# Fitting a nanobody to a thioredoxin domain-containing protein

A surface that mixes charged and nonpolar side chains poses a double problem: a binder must cover the nonpolar patches without burying charges unpaired. This site, on a eukaryotic thioredoxin domain-containing protein, set acidic residues and arginines among prolines, alanine and leucine. Nothing was measured in a laboratory; every structure and outcome was computed.

Target: MPIITDYKLPSSVDALDLTAESNSPFFISFHASRDPNTGEPWCPDVRAALPPLKAAFSADAGPRVAFIEVGHRPEWRDTTNVYRTKWNVRNLPTLARYERVDGKVKEVGRLVEGEILDSKRLKEFINGSSASL

Starting nanobody: QVKLQESGGGLVQPGGSLRLSCASSVPLIGRYYMGWYRQAPGKQRELVAGIISIGYTFYADSVKGRFTISRDDAKNTVFLQMNSLTTEDTAVYYCNAEIWVDGDWDGYWGQGTQVTVSS

Numbering is sequential along each chain, not by an antibody scheme. Mutations always refer to the binder, and each mutant was built from and compared with the running best.

## 1. Y56W/W105F

The predicted affinity conferred by Y56W/W105F trailed far behind that of the starting design. Y56 in CDR2 had packed against target A48 and L117, and W105 in CDR3 against target P44. The mutant had no reliable pose, and neither aromatic swap could be blamed alone.

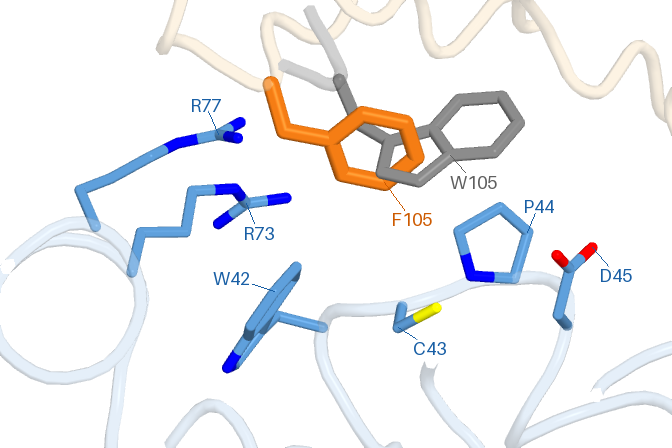
W105F near target W42, P44 and R73, with the old side chain gray, the new one orange and target residues blue. Only one of the repeated predictions is pictured each time, with dashes for its possible hydrogen bonds; the description keeps to bonds found in a majority of the models.

## 2. G107E

Applied to this binder, G107E was predicted to be highly detrimental. G107 in CDR3 had made no lasting target contact, and the mutant could not be placed confidently. The loop may have needed glycine's flexibility or small size.

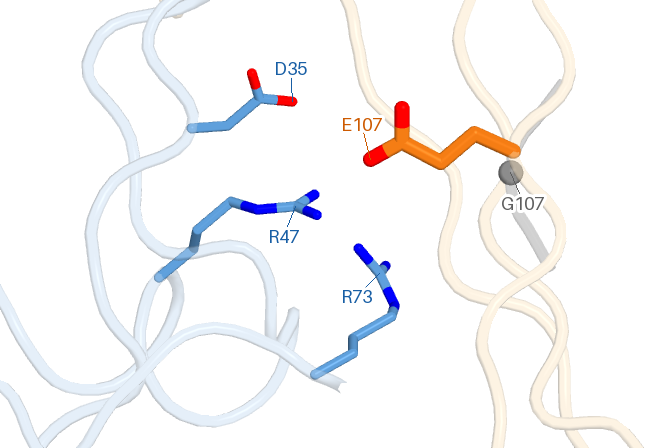
G107E laid onto the earlier pose, with target D35, R47 and R73.

## 3. Y56L/Y59F

With Y56L/Y59F, predicted binding weakened sharply. In CDR2, Y56 had covered target A48 and L117, while Y59 only grazed target P51. No dependable pose emerged to show whether losing one's ring or the other's hydroxyl mattered more.

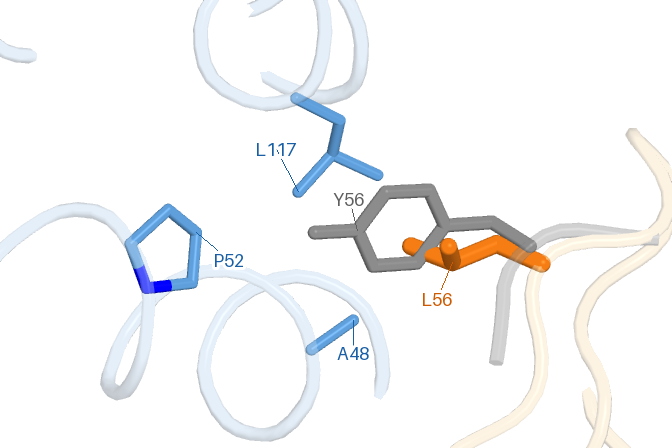
Y56L with target A48, P52 and L117.

## 4. Y56V

The computed affinity conferred by Y56V exceeded that of the running best, and the mutation was kept. Valine retained the packing on target L117 but gave up A48. A compact nonpolar group suits a leucine neighbor, although the contacts did not explain the gain.

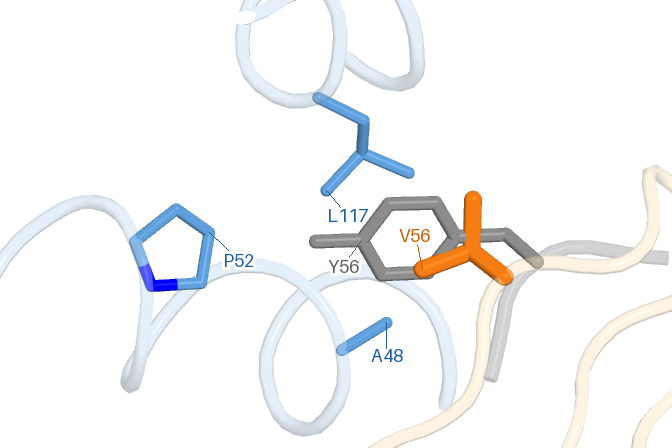
Y56V with target A48, P52 and L117.

## 5. E98D

E98D was predicted to be very harmful to binding. E98 in CDR3 had packed on target P44 and formed salt bridges with R47 and R73; the mutant had no trustworthy pose. Aspartate is one methylene shorter, which may have mattered in this background.

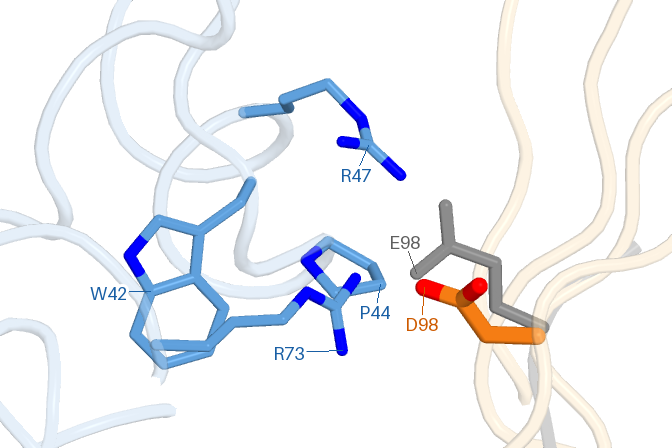
E98D laid onto the earlier pose, with target P44, R47 and R73.

## 6. I54F

With I54F, modelled binding fell steeply. I54 in CDR2 had only brushed target L117, and the mutant's placement was uncertain. A rigid ring may have been too bulky there.

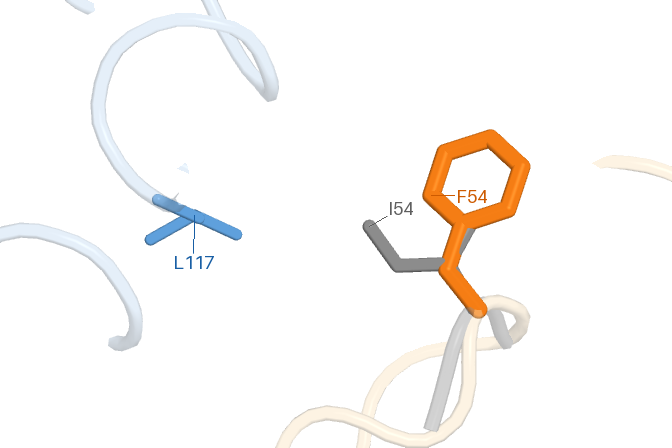
I54F beside target L117.

## 7. R31K/V56Y/W100R

The predicted affinity conferred by R31K/V56Y/W100R surpassed that of the running best, which this mutant replaced. K31 in CDR1 preserved arginine's salt bridges to target D45 and E113, and the restored Y56 again reached A48 as well as L117. In CDR3, W100 had lacked a stable contact, whereas R100 paired with target E113.

Elsewhere, binder Y33 and I52 lost their packing on target R47 and A48, respectively, and W105 lost a backbone hydrogen bond to target R73. Extra positive charge beside an acidic patch plausibly helped, but no mutation was isolated.

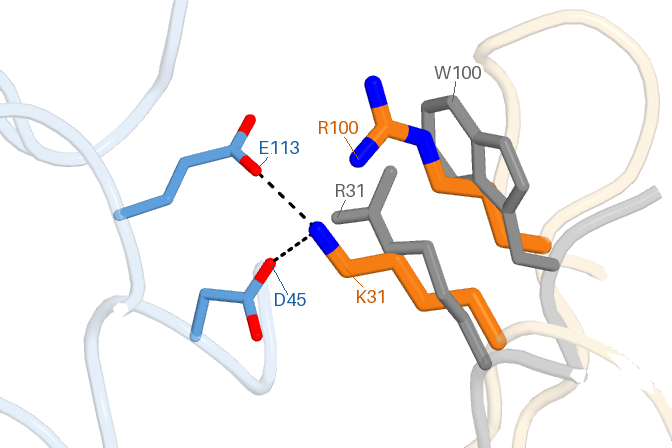
R31K and W100R with target D45 and E113.

## 8. E98D

Applied to the new running best, E98D was predicted to be neutral and was not kept. Aspartate held target P44 and R47 but lost the salt bridge to R73. Binder Y37, I52 and W105 gained packing on target E40, A48 and C43, respectively, perhaps compensating. The cost of a mutation evidently depended on its background.

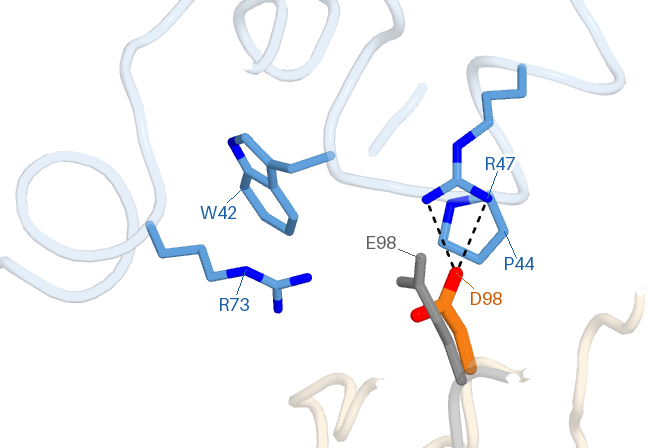
E98D with target P44, R47 and R73.

## 9. D104G

With D104G, predicted binding held steady, and the running best stood. Glycine removed this CDR3 position's salt bridge to target R77, while binder Y33, Y37 and N96 gained hydrogen bonds to target R47. Either the bridge contributed little or the new bonds offset its loss.

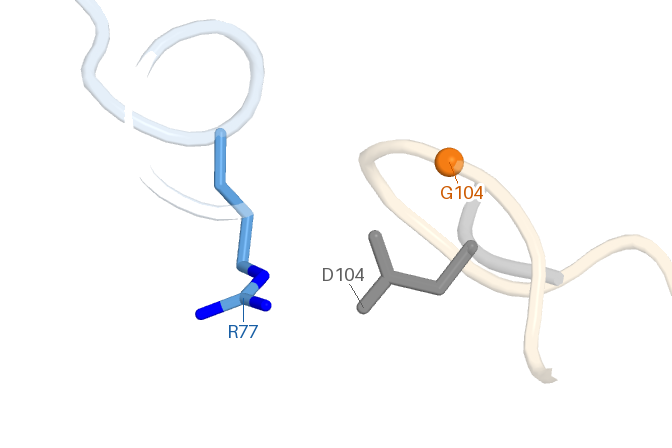
D104G beside target R77.

## 10. F58I/D104E

The modelled affinity conferred by F58I/D104E trailed that of the running best. In CDR2, I58 packed on target R47 and A48 as phenylalanine had. E104 kept the salt bridge to target R77 and added packing against it, and binder N96 and W105 also gained contacts. These contacts did not explain the decline, though isoleucine may cover an arginine less well than a flat ring does.

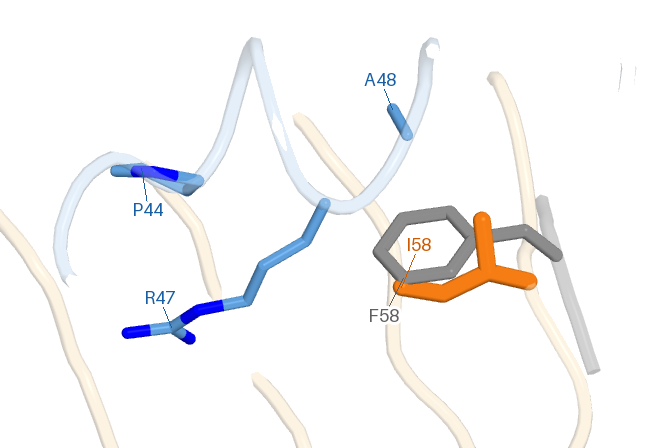
F58I with target P44, R47 and A48.

## 11. F58D

F58D was predicted to be strongly detrimental. The packing of F58 on target R47 and A48 gave way to a complex with no convincing pose. Although an acid might seem to suit arginine, this position probably needed nonpolar surface more than a countercharge.

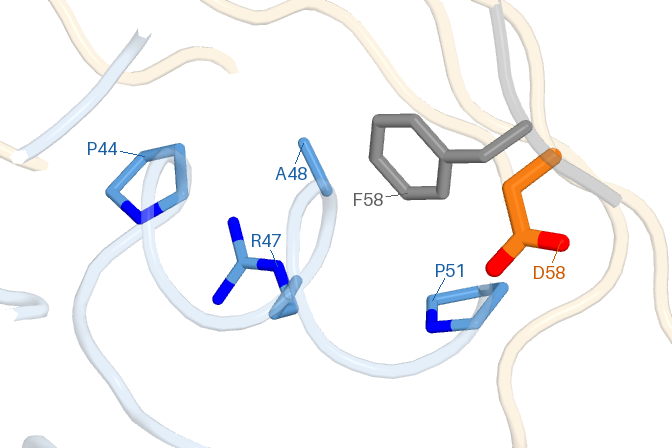
F58D with target P44, R47 and A48.

## 12. Y33I/Y56A/D104Y

With Y33I/Y56A/D104Y, computed binding weakened greatly. The mutations removed the ring of CDR1's Y33 from target P44, the ring of Y56 from A48 and L117, and the charge paired with R77. No reliable pose remained. Since D104G had been tolerated, the lost rings were suspects, but a bulky Y104 could also have interfered.

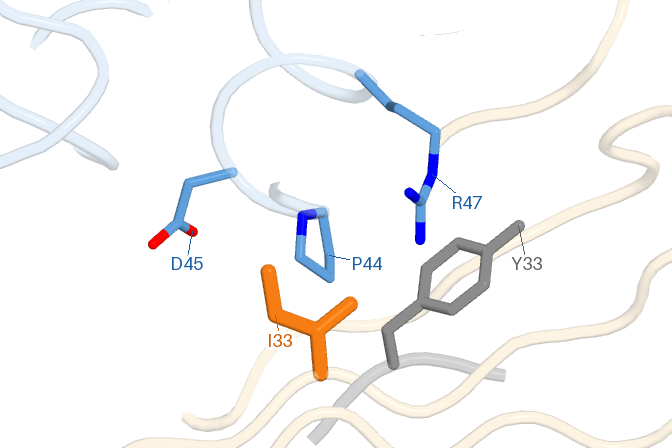
Y33I with target P44, D45 and R47.

## 13. F58Y

The predicted affinity conferred by F58Y fell below that of the running best. Tyrosine still packed on target R47 and A48, and framework Y37 gained a hydrogen bond to R47. No lost contact accounted for the result; the added hydroxyl may have been crowded or costly to desolvate.

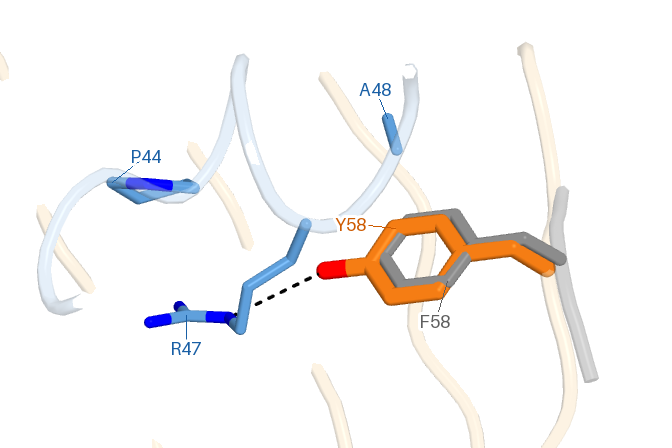
F58Y with target P44, R47 and A48.

## 14. M34R/I52L

M34R/I52L was predicted to be beneficial and became the running best. Position 34 in CDR1 made no persistent target contact before or after. In CDR2, I52 had merely skimmed target D45, A48 and L117, whereas L52 packed on P44 and A48. Binder Y37 also gained a hydrogen bond to target R47, and R100 a salt bridge to D45. Leucine's different branching plausibly fitted the nonpolar patch better, but an indirect contribution from R34 could not be excluded.

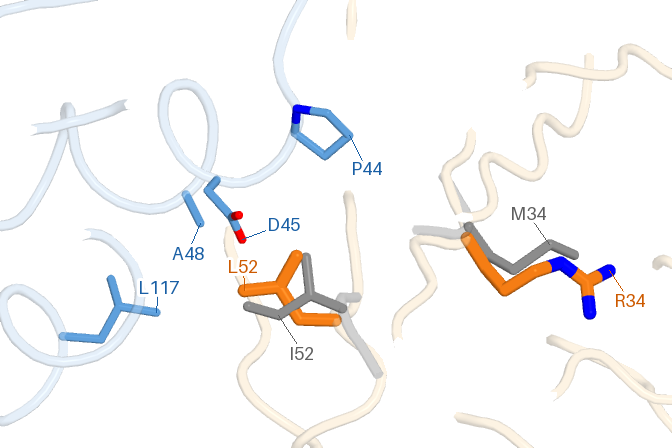
I52L and M34R, shown with target P44, D45, A48 and L117.

## 15. K31R/F58Q

With K31R/F58Q, predicted binding dropped sharply. R31 kept the salt bridges to target D45 and E113. Q58 packed on target R47 and hydrogen-bonded to its backbone, but no longer covered A48. Binder E98 and D104 lost salt bridges to target R47 and R73, respectively, although Y33 and D104 gained packing. The earlier results at position 58 made glutamine the likelier cause.

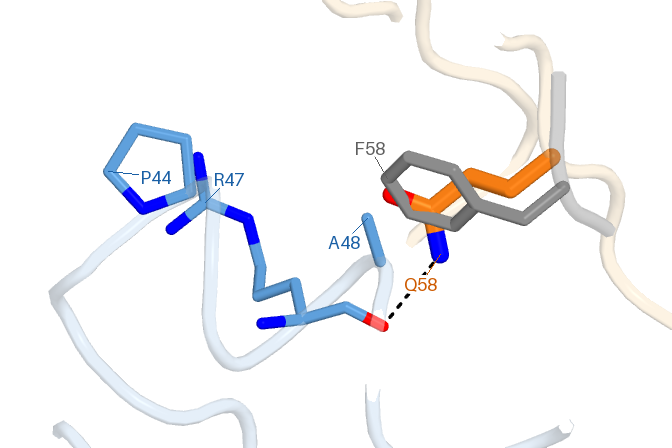
F58Q with target P44, R47 and A48.

## 16. Y56L

The computed affinity conferred by Y56L lagged far behind that of the running best. Leucine touched target L117 but not A48. Binder L52 and Q44 lost packing on target P44 and T38, respectively, while Y33 gained packing on R47. Valine had also given up A48 yet was favored in an earlier background, so side-chain shape or context probably mattered more than that contact alone.

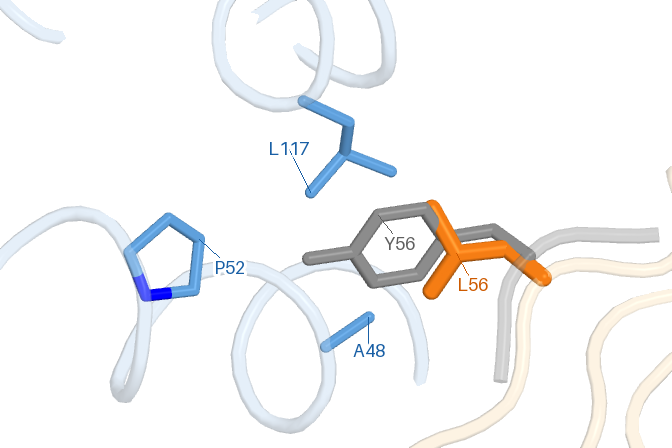
Y56L with target A48, P52 and L117.

## What the target asked of a binder

The best design was mutant 14, which differed from the start by R31K/M34R/I52L/W100R. It had a confidently modelled interface and was predicted to bind far better than the starting nanobody.

Final nanobody: QVKLQESGGGLVQPGGSLRLSCASSVPLIGKYYRGWYRQAPGKQRELVAGILSIGYTFYADSVKGRFTISRDDAKNTVFLQMNSLTTEDTAVYYCNAEIRVDGDWDGYWGQGTQVTVSS

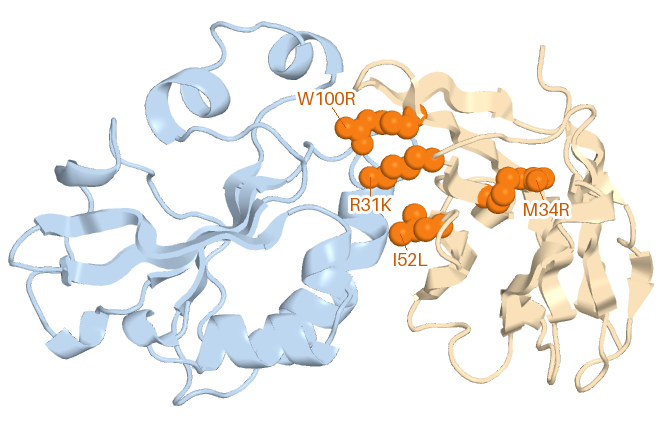
The final complex, with the target pale blue, the binder pale orange and side chains that differ from the start as orange spheres.

The predictions favored nonpolar cover over target P44, A48 and L117, supplied by binder Y33, L52, Y56, F58 and W105. They also favored positive side chains at binder 31 and 100, facing target D45 and E113. Binder E98 paired with target R47, and D104 with R73 and R77, though D104 was dispensable when tested. Framework Y37, Q44 and L47, never varied, lay along the target loop from P36 to E40.

Position 58 had the clearest preference: phenylalanine beat every mutant carrying an aliphatic, polar or charged replacement. Position 56 accepted tyrosine or, in one background, valine. The predictions argued against leucine there, phenylalanine at 54 and glutamate at 107, and made shortening the acid at 98 a risk with no expected gain.